Interviewer: This site, on the GIN domain of a putative auto-transporter adhesin head from a Flavobacteriaceae bacterium, mixes strands and loops, with greasy side chains close to polar ones. How does an 82-residue minibinder satisfy both, along with the backbone's need for hydrogen bonds?

The target is: MVLTAIDISEIRNSSQFSVFNKEIIKFSSLTLISENYNEDYVNVGDFSLLIDNQDLNIISNNVSNFTITGKTNNLFAGFYAGVGKFNGENLMAQNVNLFHRGINEIIVSPTQQLTGEIRSSGNVISVNKPPIIKVKEFYSGKLIFK

The starting binder is: DEESKKKVMEAVKDFSRSVKSKNTDSVEIPLEGLDEAELLSLKRTKNKLEATFKTKSGEIYVLELFKTKKDKIKIRIYRVKQ

Computed backbone of the complex, before any changes:
Amino acid sequence: MVLTAIDISEIRNSSQFSVFNKEIIKFSSLTLISENYNEDYVNVGDFSLLIDNQDLNIISNNVSNFTITGKTNNLFAGFYAGVGKFNGENLMAQNVNLFHRGINEIIVSPTQQLTGEIRSSGNVISVNKPPIIKVKEFYSGKLIFK
Amino acid sequence: DEESKKKVMEAVKDFSRSVKSKNTDSVEIPLEGLDEAELLSLKRTKNKLEATFKTKSGEIYVLELFKTKKDKIKIRIYRVKQ
């Protein structure tokens, strides 16, 4: 089944089905959500998207993996818990803001600014070294440059 | 079945077109895991489209589309706890 829609601002996946696109997504502000419904832990569906937009927001507290490619001006990657991975090594993002309290990796490609917090054991891997870096480490997780 | 799948796909497309927007870009979102599911219900109001499916293993899934005040669409796919 293939859904066709315009002007999508938010995709919330609380299922085991993967979400991916065939054509580049250009919606100016898009939020991708992978959160549990209370005690439901079946939220394992992944996101694999090609994006060219202004604002991209990722909100996760579970196991879904994100593979995002293309470009955005502003990326927020919020991993509030869980074991989900964010692979943005091929997502050129001018400004990246992080809240990382997960235990897996967040991989980003910032071009101008990388800010935020690493609060648990999961590492953040940055494939670029942008001119502005303001990341605080609260536990064992590290910001690593490649 | 194919008729139920076509019905849902057309309803989503028609609901999306009801959004007043200057953005003509569209995206295709494959939901291949629902191809064999039984359509239990398909409901539409002014601001919401809801489709409920039952898989062969008995799992219940809900697809929801919401029209926001800014004429944007939110999509939600979730499993109903049984």

Designer: It pairs its first and fifth strands with the target's backbone and lays a helix alongside. All structures and binding outcomes here come from computation rather than experiment. Each step is compared with the template, the best design so far.

Interviewer: Does L31Q reduce binding?

Designer: Yes, in the prediction, so Leu31 stays. This first-strand residue bonds to the backbone of the target's Met1 and rests against its Leu3. Glutamine keeps both contacts, but its amide probably suits these greasy neighbours less well.

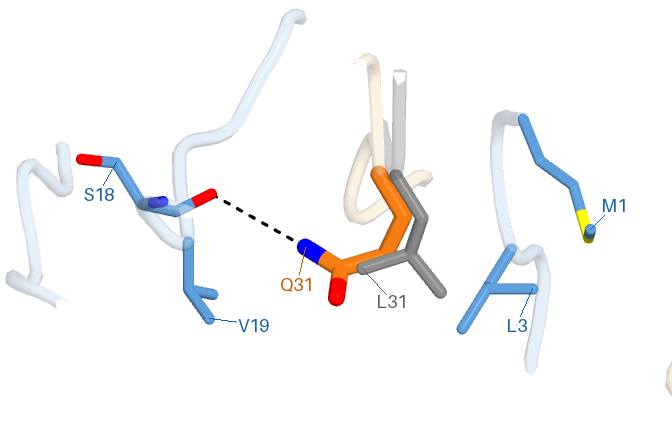
L31Q near the target's Met1 and Leu3, with the old side chain gray, the new one orange and target residues blue. Only one of the repeated predictions is pictured each time, with dashes for its possible hydrogen bonds; the text follows the consensus of the predictions, so the two can differ.

Interviewer: How would you describe the impact of P30V?

Designer: Strongly positive, as modelled, and it enters the template. Pro30, in the first strand, touches the target's Phe20 but has no backbone NH to donate. Valine forms a backbone hydrogen bond with Phe20, and the binder's Glu28 gains one with the target's Lys22. Removing proline seems to open this strand edge for pairing.

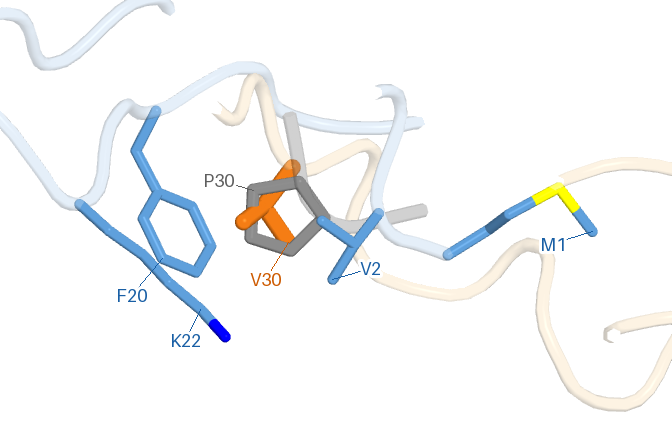
P30V beside the target's Phe20 and Lys22.

Interviewer: How does M9Q+L31I stack up against the template?

Designer: Ahead in predicted binding, and both carry forward. In the helix, Met9 touches the target's Val2; glutamine also reaches its Met1 and hydrogen-bonds to the Val2 backbone. The binder's Ile31 keeps leucine's contacts and adds the target's Phe17. Either substitution could be responsible.

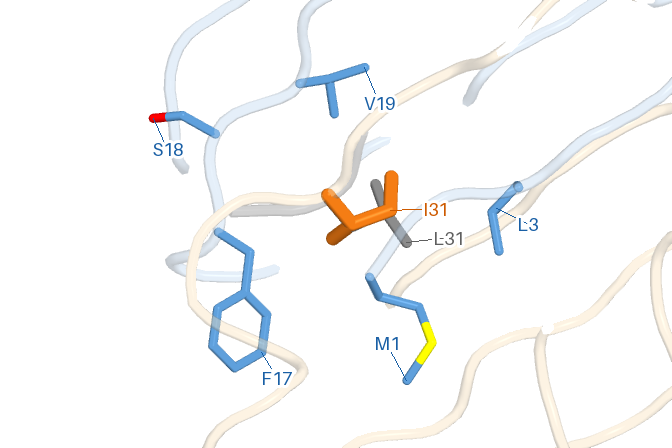
L31I among the target's Met1, Leu3 and Phe17.

Interviewer: Would A37L+K74S hold the target more firmly?

Designer: More firmly, the prediction says, so the template takes both. The binder's loop residue Ala37 has no lasting contact, whereas leucine reaches the target's Phe17. In the fifth strand, Ser74 hydrogen-bonds to the target's Glu10, which lysine only leans against. The two contributions cannot be separated.

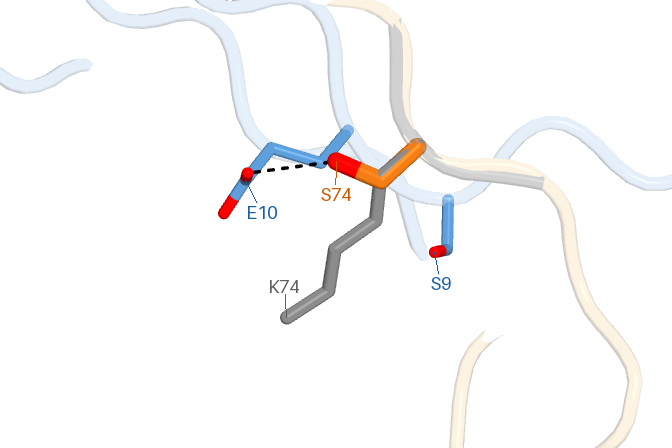
K74S beside the target's Ser9 and Glu10.

Interviewer: After K5E+E28K, does binding go down?

Designer: No, it is predicted to stay level, and the template stands. Glu5, in the helix, rests on the target's Met1, which lysine only grazes. In the first strand, Lys28 gives up glutamate's salt bridge to the target's Lys22, but keeps the backbone bond and removes a like-charge pairing with the target's Glu23. These effects may cancel.

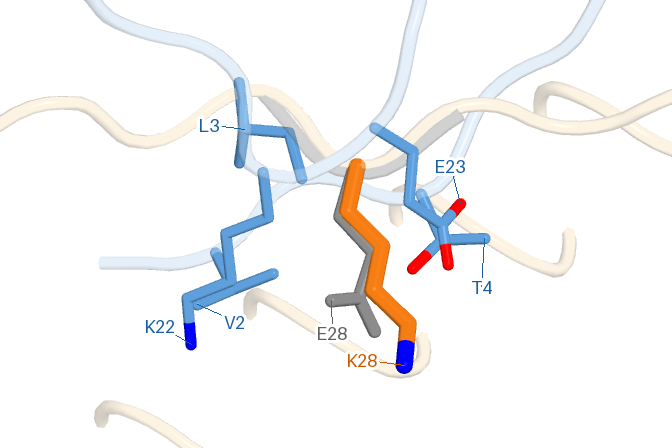
E28K near the target's Val2, Lys22 and Glu23.

Interviewer: Is E32Y+K72G better, worse or a tie?

Designer: Worse, as computed, so neither stays. The binder's loop position 32 keeps its backbone bond to the target's Ser18 and its contact with Phe20. In the fifth strand, glycine nearly loses the contacts that Lys72 makes with the target's Asp7 and Ser9. That is a plausible cost, though tyrosine may contribute.

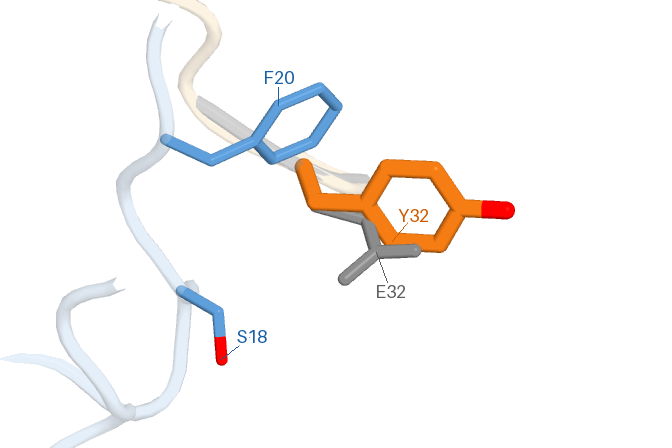
E32Y beside the target's Ser18 and Phe20.

Interviewer: Does E28F reduce binding?

Designer: Yes, the predicted drop is large, and Glu28 stays. The ring touches the target's Val2, Thr4 and Glu23, but the Lys22 salt bridge and the bond to Glu23 disappear. The lysine variant loses those too and holds level, so I suspect the ring's bulk, especially as helix contacts with the target's Val2 and Thr4 also go.

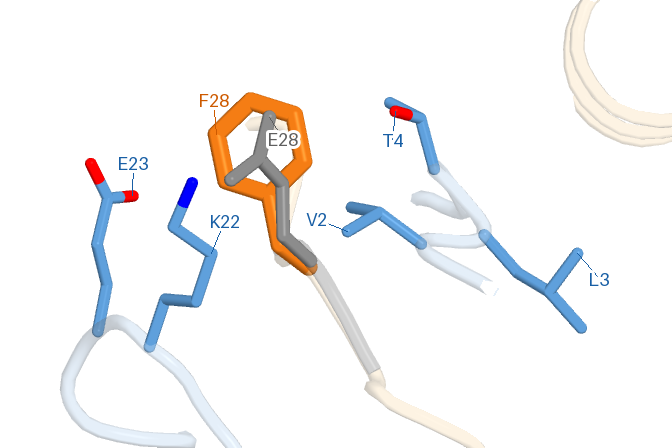
E28F among the target's Val2, Thr4, Lys22 and Glu23.

Interviewer: What is the impact of L63H+R79Y?

Designer: Strongly negative in the model, and both are discarded. Leu63, in the fourth strand, meets the target's Leu3, which histidine no longer does. Arg79, in the fifth, forms a salt bridge with the target's Asp40 and touches its Val42, while tyrosine merely brushes its Ser14 and Asn38. Either loss could matter.

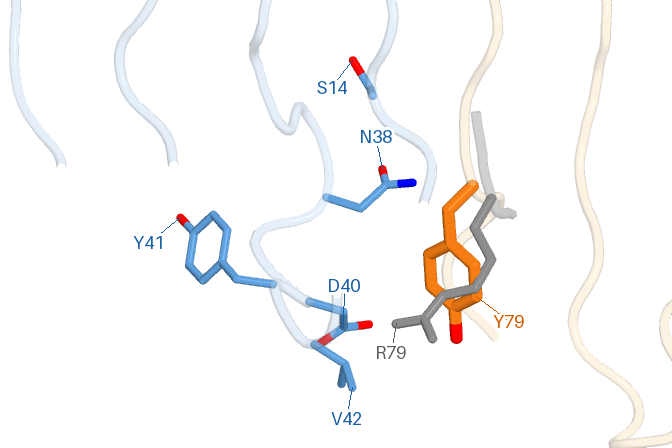
R79Y near the target's Ser14, Asn38, Asp40 and Val42.

Interviewer: Where does L37R+Y78E stand against the template?

Designer: Behind it in predicted binding, so the template is unchanged. Arginine abandons the contact of the binder's Leu37 with the target's Phe17. In the fifth strand, Tyr78 lies against the target's Tyr37, whereas glutamate just skims its Ser14. Two contacts with aromatic rings are traded for charges without partners, which may explain it.

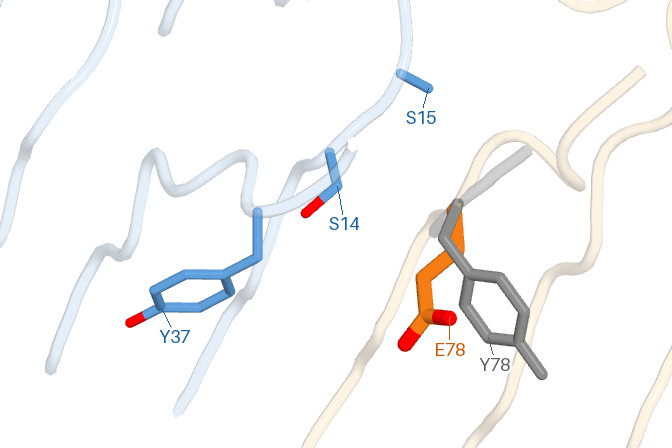
Y78E near the target's Ser14 and Tyr37.

Interviewer: Would I77V give a firmer hold?

Designer: No, a weaker one is expected, and Ile77 stays. This fifth-strand residue bonds to the backbone of the target's Arg12 and Ser14 and touches its Ser15. Valine keeps all that and adds the target's Asn13, so its own contacts offer no explanation. Nearby, though, the binder's Arg79 loses its salt bridge.

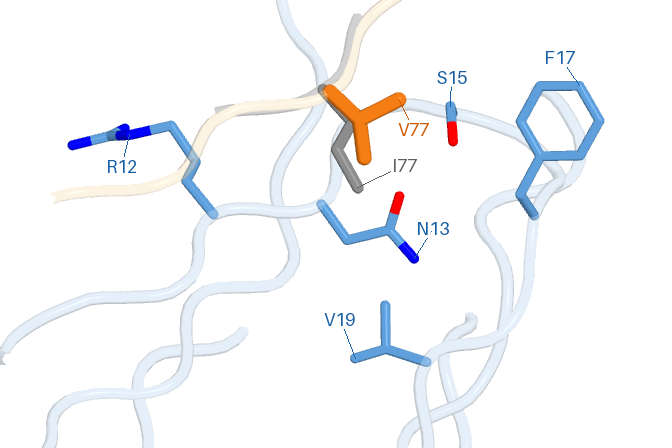
I77V near the target's Arg12, Asn13 and Ser15.

Interviewer: With I77Y, does binding fall?

Designer: Yes, steeply in the prediction, so it is dropped. Tyrosine keeps the strand pairing and adds hydrogen bonds to the target's Asn13 and Phe17 backbone. However, the binder's Ile75 loses the target's Leu3, and its Glu28 loses the salt bridge. The ring may be too large to fit without disturbing its surroundings.

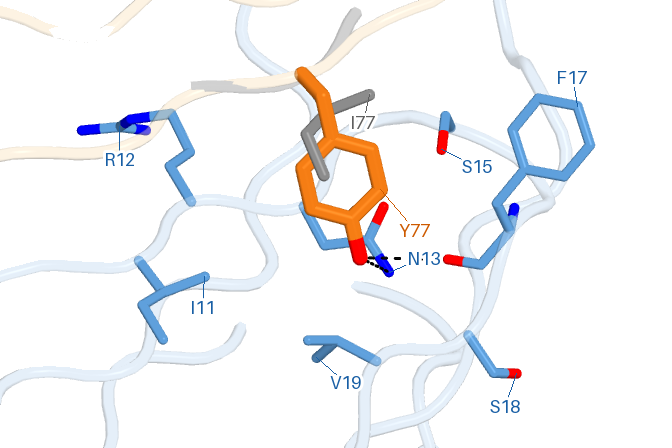
I77Y among the target's Asn13, Ser15 and Phe17.

Interviewer: How would you tag I77T: better, worse or tie?

Designer: A predicted tie, and the template keeps isoleucine. Threonine preserves the backbone bonds and hydrogen-bonds to the target's Asn13 and Ser15. It is about valine's size, so its hydroxyl may make up for being smaller than isoleucine, without tyrosine's bulk.

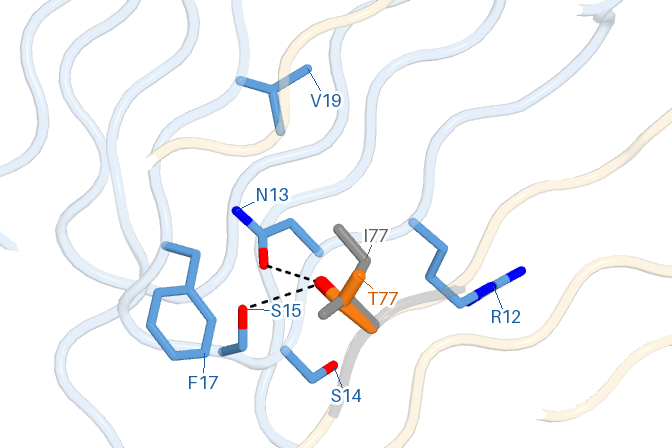
I77T beside the target's Asn13 and Ser15.

Interviewer: Does K72Q+I77Q weaken binding?

Designer: Yes, as modelled, and neither is kept. The binder's Gln72 retains lysine's contacts and hydrogen-bonds to the target's Asp7. Its Gln77 bonds to the target's Asn13, Ser15 and Phe17 backbone. Yet the binder's Glu28 loses its hold on the target's Lys22, backbone bond included, so local gains may come at a cost elsewhere.

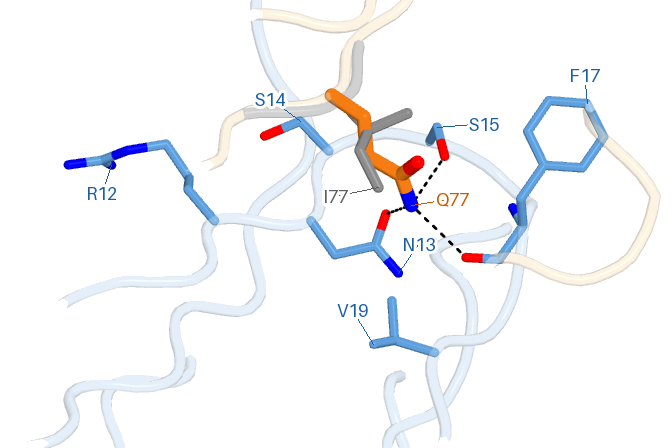
I77Q among the target's Asn13, Ser15 and Phe17.

Interviewer: And the impact of L37Y+F53V?

Designer: Negative, by the prediction, so both are left out. At binder position 37, tyrosine touches the target's Met1 instead of its Phe17. In the third strand, Val53 still meets that methionine, with a smaller side chain than phenylalanine. The binder's Gln9 and Ile31 lose contacts too, suggesting that this hydrophobic cluster rearranges unfavorably.

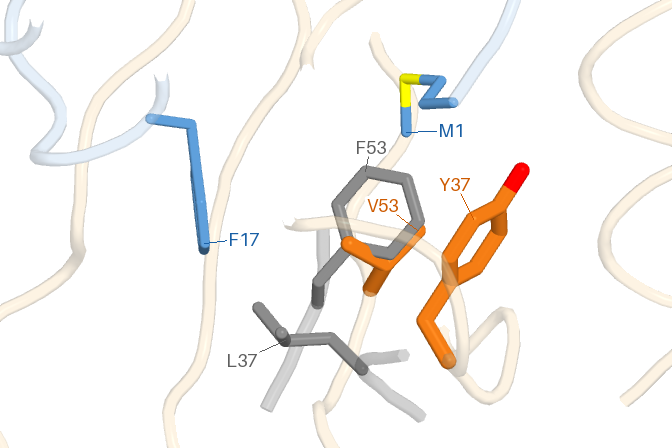
L37Y+F53V around the target's Met1 and Phe17.

Interviewer: How does L34I+L63Y compare with the template?

Designer: It falls behind in computed binding and is set aside. The binder's loop residue Leu34 spans the target's Met1 and Phe17, but isoleucine reaches only Met1. The binder's Tyr63 still touches the target's Leu3, as leucine does. Less cover for Phe17 could be the cost, though the larger tyrosine may share the blame.

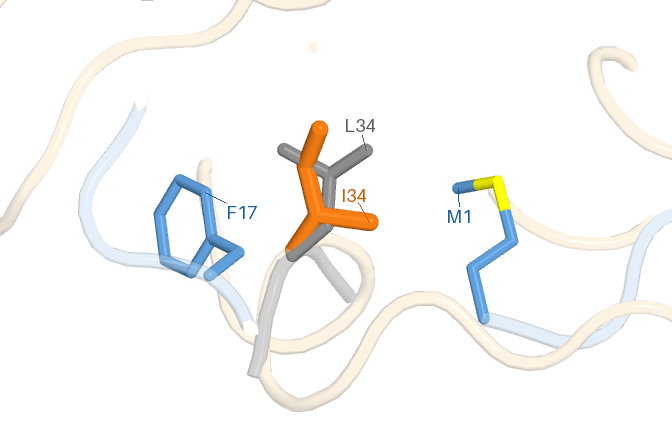
L34I near the target's Met1 and Phe17.

Interviewer: Would I77E+V80M tighten the grip?

Designer: No, the predicted grip is much looser, and the template remains. The binder's Glu77 keeps the strand pairing and hydrogen-bonds to the target's Ser15, but brings a charge with no salt bridge to offset it, which may be costly. In the following loop, Met80 loses valine's faint contact with the target's Asp40. Neither effect is isolated.

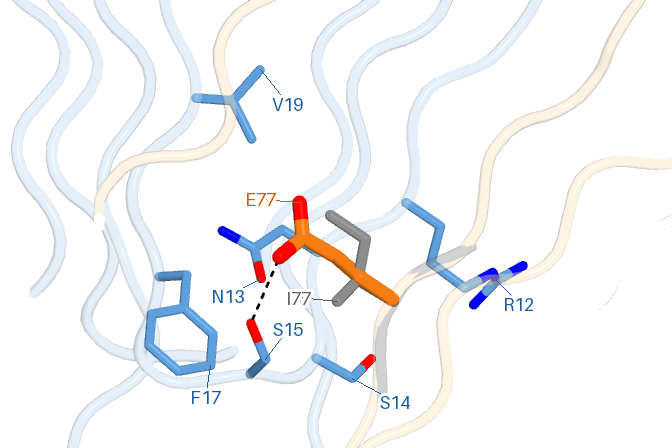
I77E near the target's Arg12, Asn13 and Ser15.

Interviewer: After S26F+E28G, does binding drop?

Designer: No, it holds level in the model, and the template stands. The binder's loop residue Ser26 hardly reaches the target, while phenylalanine lies against the target's Thr4, Ala5 and Ile6. The binder's Gly28 loses the salt bridge but keeps its backbone bonds to the target's Lys22 and Glu23. A gain may offset a loss, or both may be minor.

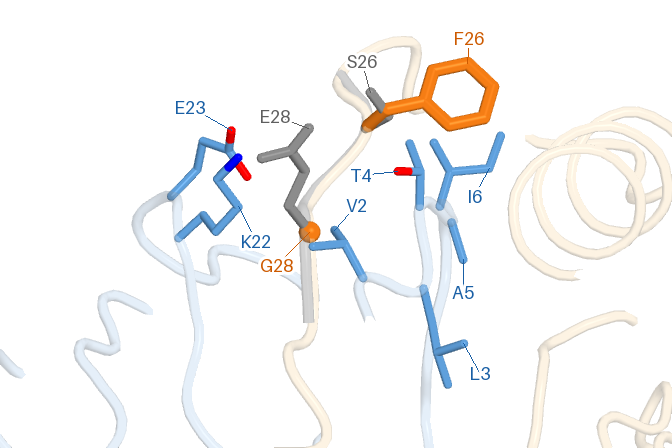
S26F+E28G near the target's Thr4, Ala5, Ile6, Lys22 and Glu23.

Interviewer: Better, worse or tie for N23Y?

Designer: Better, as predicted, and it joins the template. Asn23, in the loop after the helix, only grazes the target's Ile6. Tyrosine settles against the target's Ile6, Asp7 and Phe27 and hydrogen-bonds to its Ser28 backbone. A large ring with a polar tip seems well matched to this mixed patch.

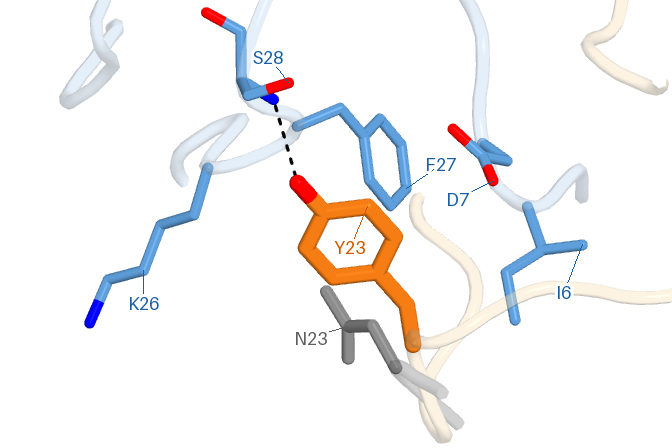
N23Y among the target's Ile6, Asp7, Phe27 and Ser28.

Interviewer: Does I73V+R76V reduce binding?

Designer: No, predicted binding holds, and the template is unchanged. Both sit in the fifth strand. Val73 keeps isoleucine's backbone bonds to the target's Asp7 and Ser9. Val76 still touches the target's Arg12 without arginine's like charge, but that relief brings no net gain in this pair.

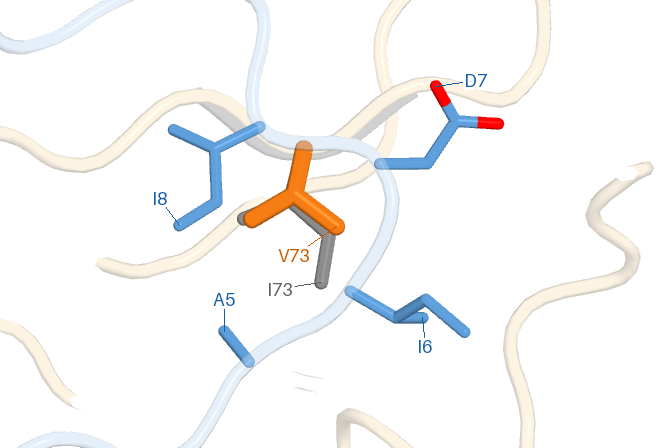
I73V near the target's Ile6, Asp7 and Ile8.

Interviewer: Which design comes out best overall?

Designer: The one carrying M9Q+N23Y+P30V+L31I+A37L+K74S. Its predicted binding is far better than the starting design's, and the modelled interface is confident.

Its sequence is: DEESKKKVQEAVKDFSRSVKSKYTDSVEIVIEGLDELELLSLKRTKNKLEATFKTKSGEIYVLELFKTKKDKISIRIYRVKQ

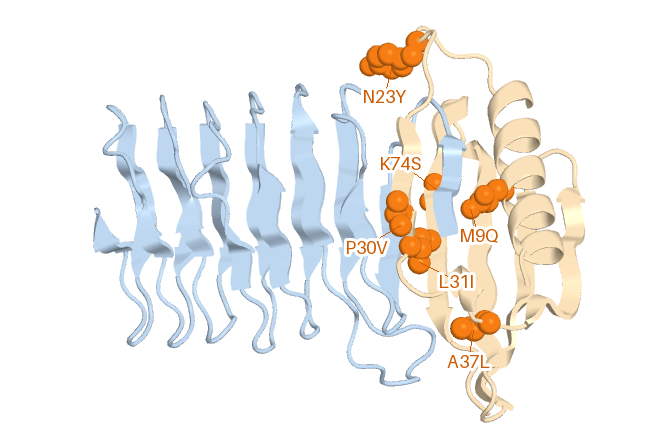
The final complex, with the target pale blue, the binder pale orange and side chains that differ from the start as orange spheres.

Interviewer: So what does this target want from a binder?

Designer: The predictions favor backbone pairing first, through binder positions 27 to 32 and through 73, 75 and 77. Position 30 wants a strand-friendly residue with a free NH, such as valine, rather than proline.

They also favor hydrophobic cover for the target's Met1, Leu3 and Phe17, supplied by the binder's Ile31, Leu34, Leu37, Phe53 and Leu63. Tyrosine suits binder position 23, against the target's Ile6 and Phe27, and position 77 prefers isoleucine or threonine. The binder's Gln9 and Ser74 add hydrogen bonds, while its Lys72, Tyr78 and Arg79 meet the target's Asp7, Tyr37 and Asp40 respectively, although the evidence for these five comes only from paired substitutions.

The things to avoid are polar or charged side chains in the hydrophobic cluster and aromatic rings at binder positions 28 and 77. Extra hydrogen bonds alone do not ensure better predicted binding; the side chain apparently has to fit as well.